Student: What surface does this nanobody cover on its target, a rhodanese domain-containing protein from Erysipelotrichaceae?

The target sequence is: MDNTYKTYDTDKLVEQAQRAGTPIVDVRPKEMYAEGHIPGAVNIPLADMETADVKPGSVLYCMTGYHAGLAEEVLHKRGIRATDIGGMDFYHGPVEK

The starting nanobody is: EVQLVESGGGVVQPGGSLRLSCAASGFTFSKYLMAWYRQAAGIERELIASIDDNGKTKYVDSVKGRFTISRDNSENTMYLQMNSLRAEDTGLYYCARLEGDDPDKRYWGQGTLVTVSS

The predicted pose of the binder on its target:
Amino acid sequence: MDNTYKTYDTDKLVEQAQRAGTPIVDVRPKEMYAEGHIPGAVNIPLADMETADVKPGSVLYCMTGYHAGLAEEVLHKRGIRATDIGGMDFYHGPVEK
Amino acid sequence: EVQLVESGGGVVQPGGSLRLSCAASGFTFSKYLMAWYRQAAGIERELIASIDDNGKTKYVDSVKGRFTISRDNSENTMYLQMNSLRAEDTGLYYCARLEGDDPDKRYWGQGTLVTVSS
Repeated sequence: MDNTYKTYDTDKLVEQAQRAGTPIVDVRPKEMYAEGHIPGAVNIPLADMETADVKPGSVLYCMTGYHAGLAEEVLHKRGIRATDIGGMDFYHGPVEK
Repeated sequence: EVQLVESGGGVVQPGGSLRLSCAASGFTFSKYLMAWYRQAAGIERELIASIDDNGKTKYVDSVKGRFTISRDNSENTMYLQMNSLRAEDTGLYYCARLEGDDPDKRYWGQGTLVTVSS
């Protein structure tokens, strides 16, 4: 059963991913990524998720978690394990350009 | 013209409750992702809860179990029930209409002030 309720601890999950070397994927458009993103994140926009080479185990983020949740669904249909961890609006850590 | 009007803010003691409302007009309310943001003094607005057009809800972890976002599409109104309020919940609460992940297409209300103090 799908949950209609989700909570994000985006700060904690980003820190864990950075420590573990887990790939962090920014699913926002290229322009938003260029204006500022989570340190170490690579940009793979949602529009590319049907075909992009996404490493299994990646964590995904956007602004609000909405597009990251959609990307997660697309990747799961492709058999690729990935996890929506929220977005920049839940994130209070450092930002790189 | 898109309008979002927040109400229900006020002064409460720690442990108290408030219910915020956001009355929407000028757009097809039921089709949009809607959200509550909070802005405390000296910091940027933070997303605290969102509810999509299917009723799926998302929250920042710090409000888990205390805040409940809901919507009534027949009344064009979104709500935020805030229970077990803490001093750190003090801030200006904004209703927002979101359009995907595009920050340039976010629409904001004027905000309603919540002050949690003894």

Tutor: The site spans a strand near the target's N terminus, several loops and parts of the nearby helices. All structures and binding effects here are computed rather than measured, and may be mistaken. Numbering runs sequentially along each chain, without an antibody scheme. Each candidate is made from and compared with the baseline, the best design so far.

Student: What does R to Y at position 106, in the binder's CDR3, do?

Tutor: Predicted affinity falls, so the starting design remains the baseline. Neither version can be placed reliably on the target, which leaves no contacts to explain the difference.

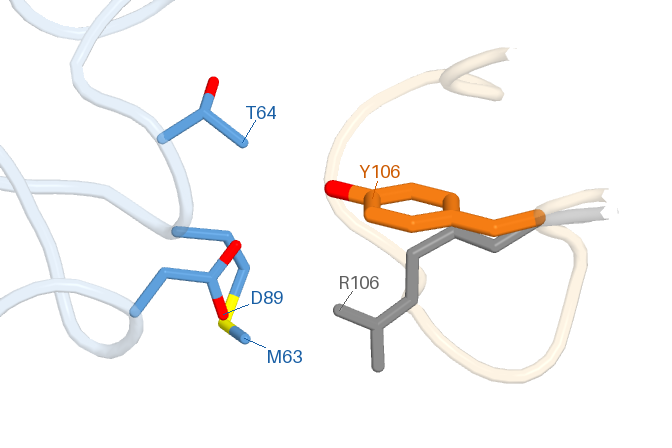
R to Y at position 106, with the old side chain gray, the new one orange and target residues M63, T64 and D89 blue. Only one of the repeated predictions is pictured each time, with dashes for its possible hydrogen bonds; the discussion ignores those that don't recur across predictions.

Student: What about K to R at position 58, in CDR2?

Tutor: This is a far better predicted binder and becomes the baseline. A well-defined pose appears, with R58 lying against target Y8, G65 and Y66 and hydrogen bonding to Y8 and the G65 backbone. Both side chains are positive, so the advantage probably comes from arginine's flat guanidinium group, which donates hydrogen bonds over a wider span and sits well against aromatic rings.

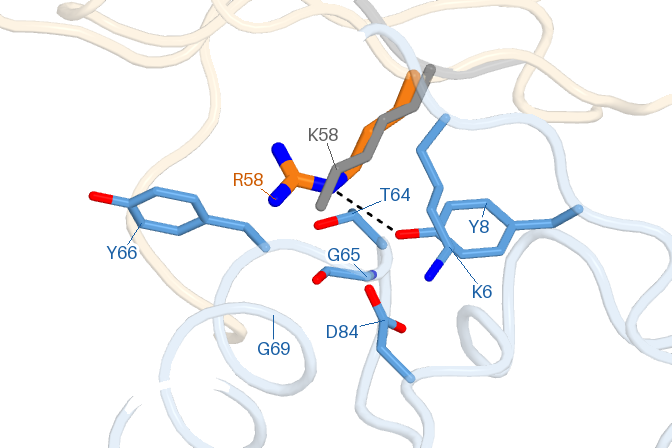
K to R at position 58, with target Y8, G65 and Y66.

Student: And R to Y at position 58?

Tutor: Predicted affinity falls sharply. The binding mode becomes uncertain again, suggesting that a ring with one hydroxyl cannot reproduce arginine's bonds to target Y8 and G65.

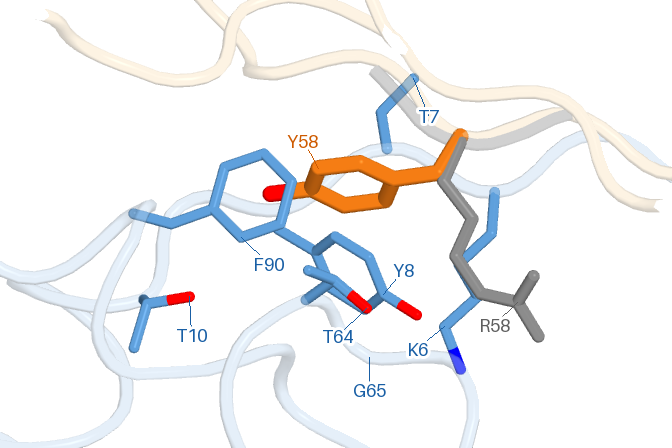
R to Y at position 58, overlaid on the earlier pose near target Y8 and G65.

Student: Suppose R to G at position 58 comes with G to K at position 100, in CDR3.

Tutor: That candidate greatly underperforms in silico and has no dependable pose. Glycine removes the side chain that engages target Y8, while lysine adds bulk and charge where G100 only grazes target H67. Losing R58 is a plausible cause, but the two effects cannot be separated.

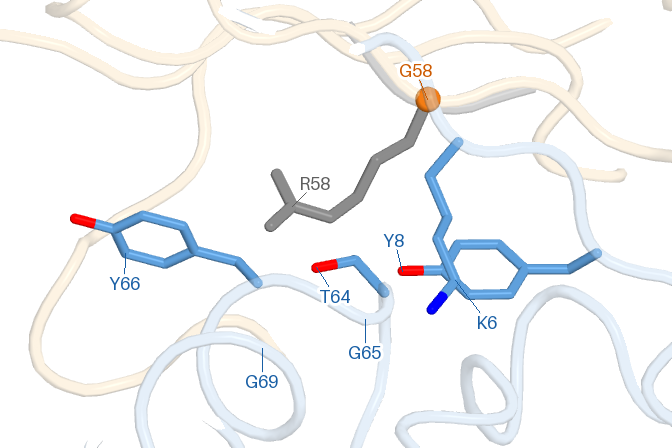
R to G at position 58, overlaid on the earlier pose near target Y8, G65 and Y66.

Student: How does D to Y at position 101, in CDR3, fare?

Tutor: It is a poorer predicted binder. D101 touches target R28, M32, M63 and H67, hydrogen bonding to H67 and the M63 backbone. Tyrosine rests against R28, P29 and H67 but makes neither bond, which likely accounts for the loss. Binder K56 also comes up against target K6, a like charge.

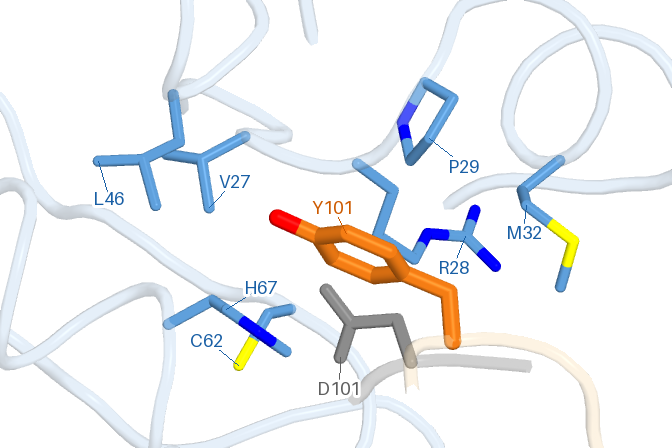
D to Y at position 101, with target R28, P29, M32 and H67.

Student: And D to S at position 101?

Tutor: Predicted affinity drops steeply, and the pose is no longer trustworthy. Serine is polar, but perhaps too short, and lacking the charge, to replace aspartate between target M63 and H67.

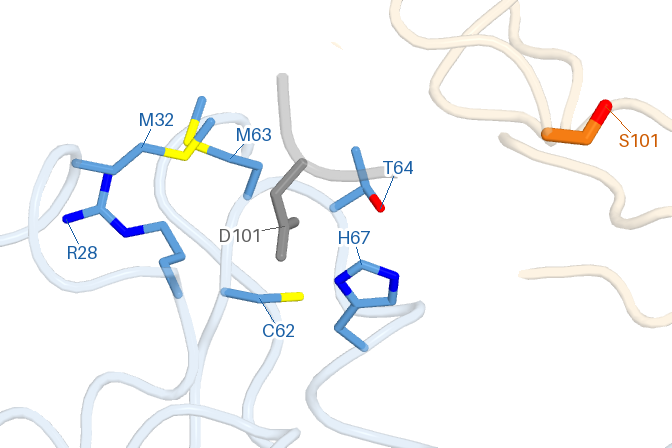
D to S at position 101, overlaid on the earlier pose near target R28, M63 and H67.

Student: What happens with L to Y at position 33, in CDR1, plus K to T at position 56, in CDR2?

Tutor: The pair gives a much poorer predicted binder, with no reliable placement. In the baseline, L33 rests on target Y66 and K56 just brushes target T4. A larger ring might crowd Y66, though either mutation could be responsible.

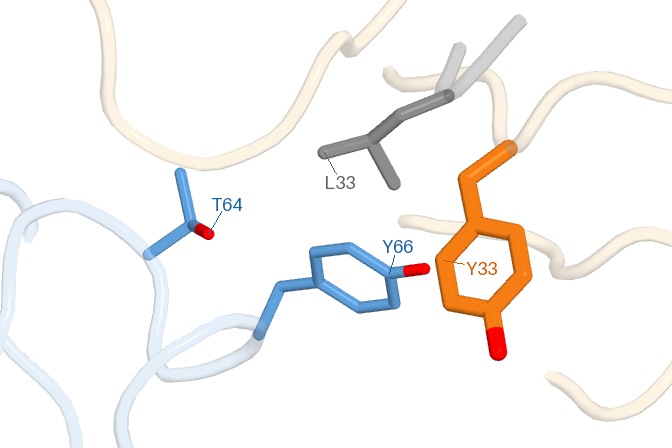
L to Y at position 33, with target T64 and Y66.

Student: What does R to Y at position 106 do on the present baseline?

Tutor: It underperforms by a wide margin in silico. R106 forms a salt bridge with target D89, whereas tyrosine only skims M63, T64 and D89. Other contacts shift too, with binder R58 nearing the positive target K6, but the lost charge pair is the simplest explanation.

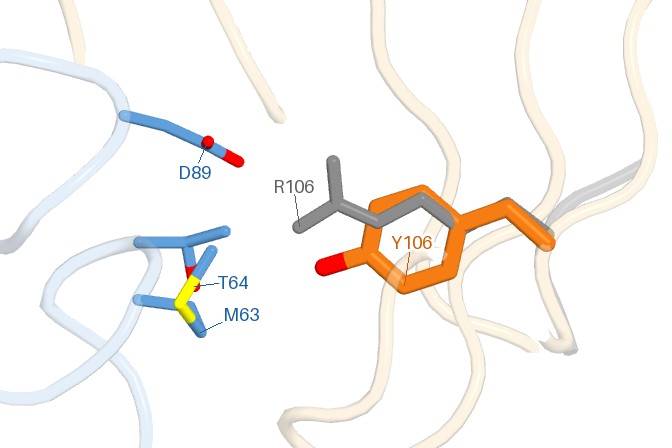
R to Y at position 106, with target M63, T64 and D89.

Student: And D to F at position 101?

Tutor: Predicted affinity falls a long way, and no convincing pose remains. Phenylalanine's side chain cannot make aspartate's hydrogen bonds to target M63 and H67. Together with tyrosine and serine, it suggests that this baseline depends on a carboxylate here.

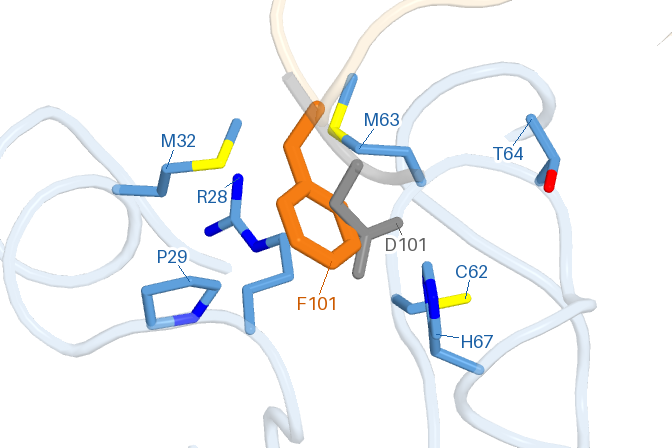
D to F at position 101, with target R28, M32, M63 and H67.

Student: What about Y to E at position 59, in CDR2?

Tutor: It underperforms in silico. Both residues pair their backbone with target K6 and Y8 and lie against Y5 and T7. Glutamate even adds a hydrogen bond to Y5, so the contacts do not readily explain the result. The broad ring may simply cover this strand better.

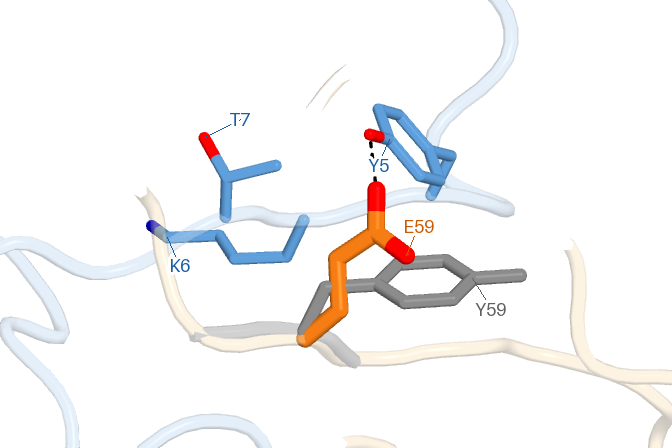
Y to E at position 59, with target Y5, K6 and T7.

Student: Take D to E at position 52, in CDR2, together with G to E at position 100.

Tutor: Predicted affinity rises, and both mutations enter the baseline. Residue 52 touches target Y66 either way. Where glycine hardly reaches target H67, E100 nestles against C62, M63, T64, Y66 and H67, hydrogen bonding to the M63 and T64 backbones and the T64 side chain. A loop's amide and hydroxyl groups suit a carboxylate well. Meanwhile, binder D101 leaves target M32 and M63 for P29, and binder R58 approaches target K6. This candidate alone cannot divide the credit.

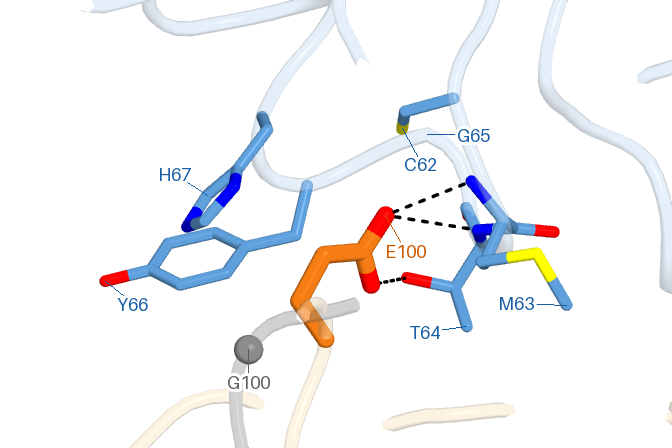
G to E at position 100, with target residues C62 through H67.

Student: What if E to D at position 52 follows?

Tutor: Predicted affinity is about the same, and the baseline keeps E52. Either acid lies against target Y66, although with aspartate binder R58 is no longer close to target K6. Since this reversal matters so little, E100 appears to supply the preceding gain.

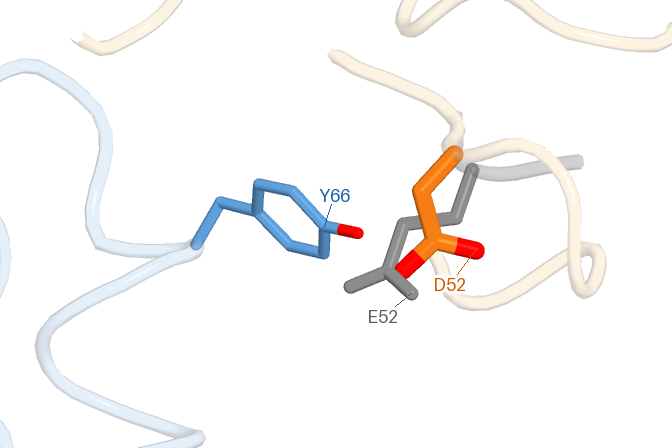
E to D at position 52, with target Y66.

Student: How about L to R at position 33 with R to F at position 106?

Tutor: That is a far poorer predicted binder. R33 still touches target Y66, but F106 loses the salt bridge to target D89 and scarcely reaches T64. Binder E100 also loses its hold on target C62 and M63, while binder D101 bonds to that loop's backbone. The broken bridge is a likely contributor, though neither mutation is isolated.

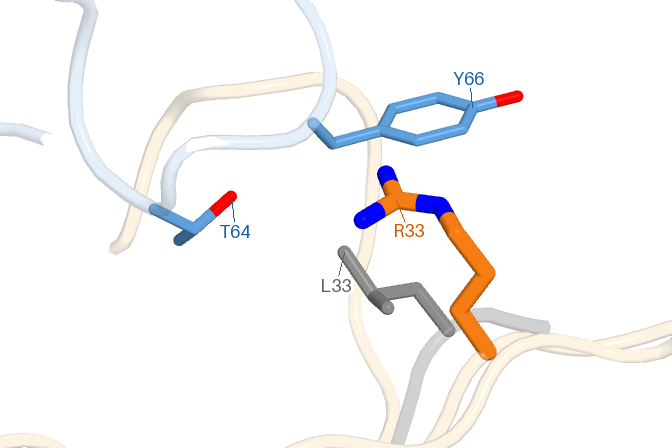
L to R at position 33, with target T64 and Y66.

Student: And D to I at position 101?

Tutor: It performs about equally in silico, so D101 stays. Isoleucine gives up the hydrogen bond to target H67 but sits against both P29 and H67. With E100 now bonding to the target's M63 backbone, an acid at 101 may have become dispensable.

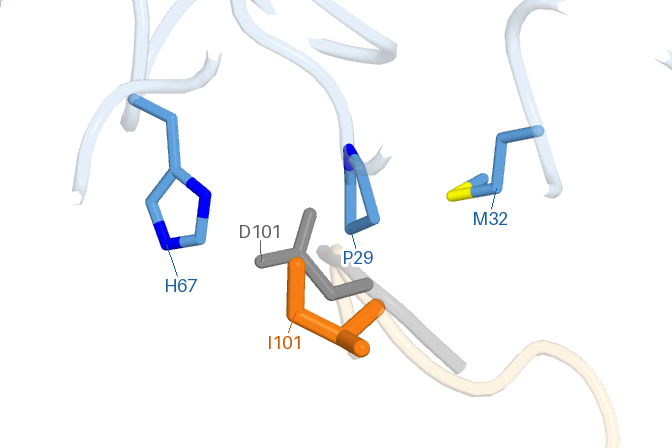
D to I at position 101, with target P29, M32 and H67.

Student: What does T to K at position 57, in CDR2, do?

Tutor: It outperforms the baseline in silico and replaces it. T57 hydrogen bonds to the backbone of target T4 and pairs backbone to backbone with K6. K57 pairs through its own backbone with both. The benefit may therefore come from more regular pairing along the target's strand, as the new charge has no evident partner.

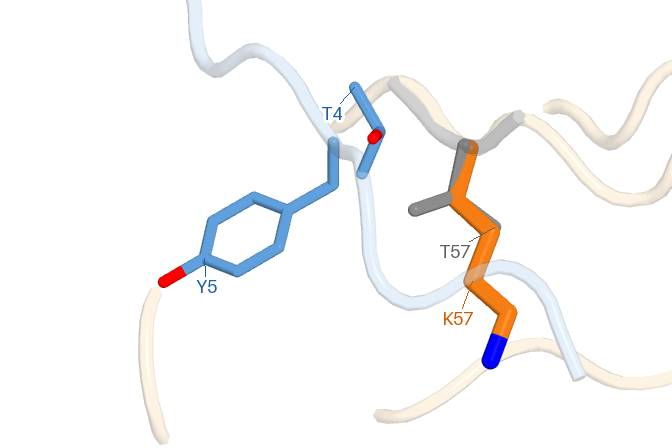
T to K at position 57, with target T4 and Y5.

Student: And E to V at position 100?

Tutor: Predicted affinity falls. Valine touches target Y66 and bonds through its backbone to H67, but glutamate's network with C62, M63 and T64 disappears. Binder D101 also loses target P29 and H67. A new hydrogen bond from binder E46 to target H92 apparently does not compensate.

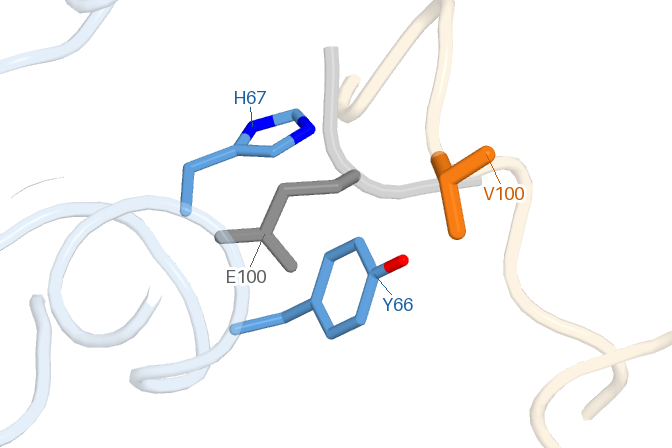
E to V at position 100, with the old binder overlaid on the new pose near target Y66 and H67.

Student: What about E to Q at position 100 plus R to F at position 106?

Tutor: This candidate underperforms heavily in silico, and its placement is uncertain. It removes both the negative charge facing target M63 and T64 and the positive charge facing target D89. Either loss could matter, and their shares are unknown.

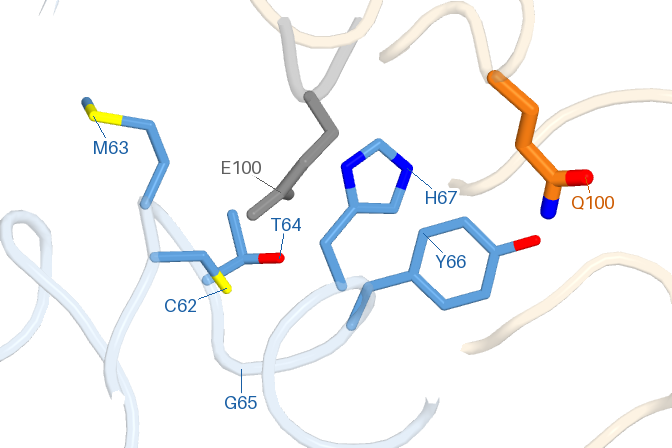
E to Q at position 100, overlaid on the earlier pose near target residues C62 through H67.

Student: How does D to A at position 101 fare?

Tutor: Predicted affinity holds roughly steady, and the baseline is unchanged. Alanine keeps the contact with target P29 and drops the hydrogen bond to H67. As with isoleucine, that bond seems to add little when E100 is present.

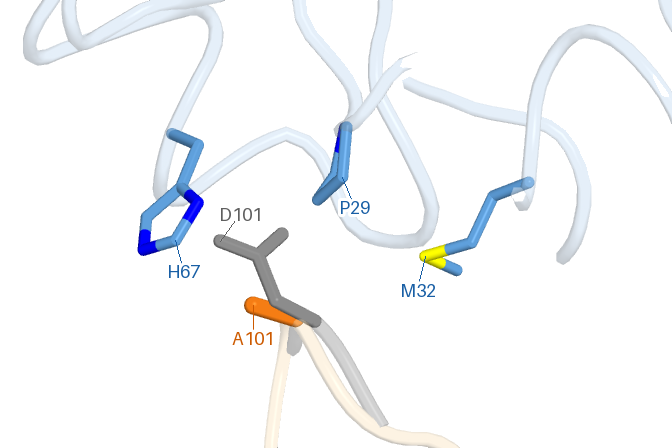
D to A at position 101, with target P29, M32 and H67.

Student: And G to E at position 55, in CDR2?

Tutor: It is a comparable predicted binder, so G55 stays. Glycine lightly brushes target D2 and glutamate does the same to T4, suggesting a peripheral position with little to grip.

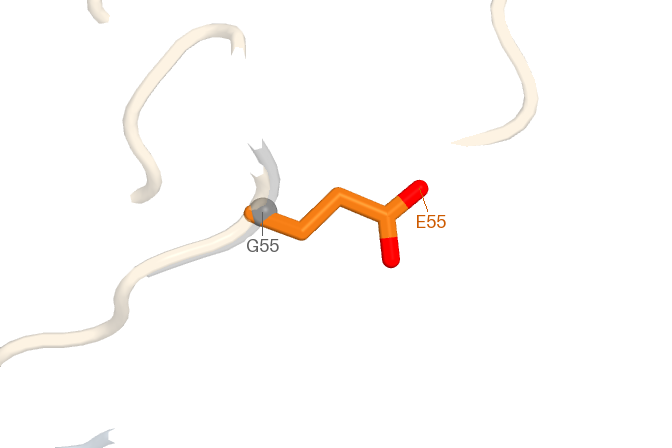
G to E at position 55, with no target residue near enough to draw.

Student: Which design comes out best overall?

Tutor: The one carrying D to E at position 52, T to K at position 57, K to R at position 58 and G to E at position 100. It is a far better predicted binder than the start, with a confidently modelled interface.

Its sequence is: EVQLVESGGGVVQPGGSLRLSCAASGFTFSKYLMAWYRQAAGIERELIASIEDNGKKRYVDSVKGRFTISRDNSENTMYLQMNSLRAEDTGLYYCARLEEDDPDKRYWGQGTLVTVSS

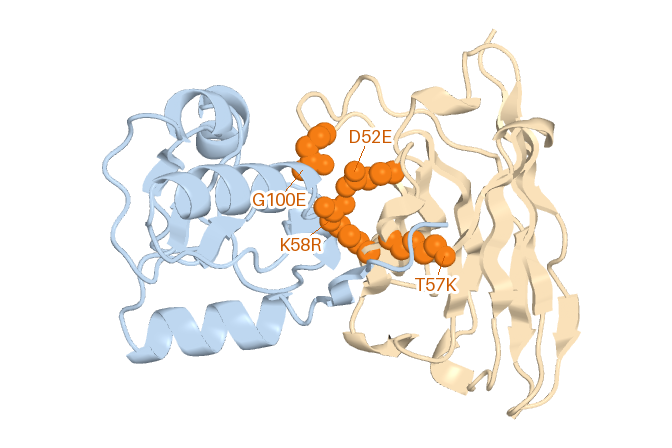
The whole final complex, with the target pale blue, the binder pale orange and side chains that differ from the start as orange spheres.

Student: So what does this target want from a binder?

Tutor: The predictions favor three charged anchors: arginine at 58 against target Y8, G65 and Y66, glutamate at 100 bonding to the target loop at M63 and T64, and arginine at 106 paired with target D89. They also favor backbone pairing along target T4 to Y8, with lysine at 57 and tyrosine at 59. Binder L33 and either acid at 52 cover target Y66. Framework residues Y37 and L47 meet target D89, although no candidate tests them.

The changes to avoid are replacing either arginine, putting valine at 100 or putting glutamate at 59. Position 55 tolerates glutamate. Position 101 seems to depend on its neighbor: the predictions favor aspartate when 100 is glycine, but accept alanine or isoleucine once E100 supplies a carboxylate to the target's loop.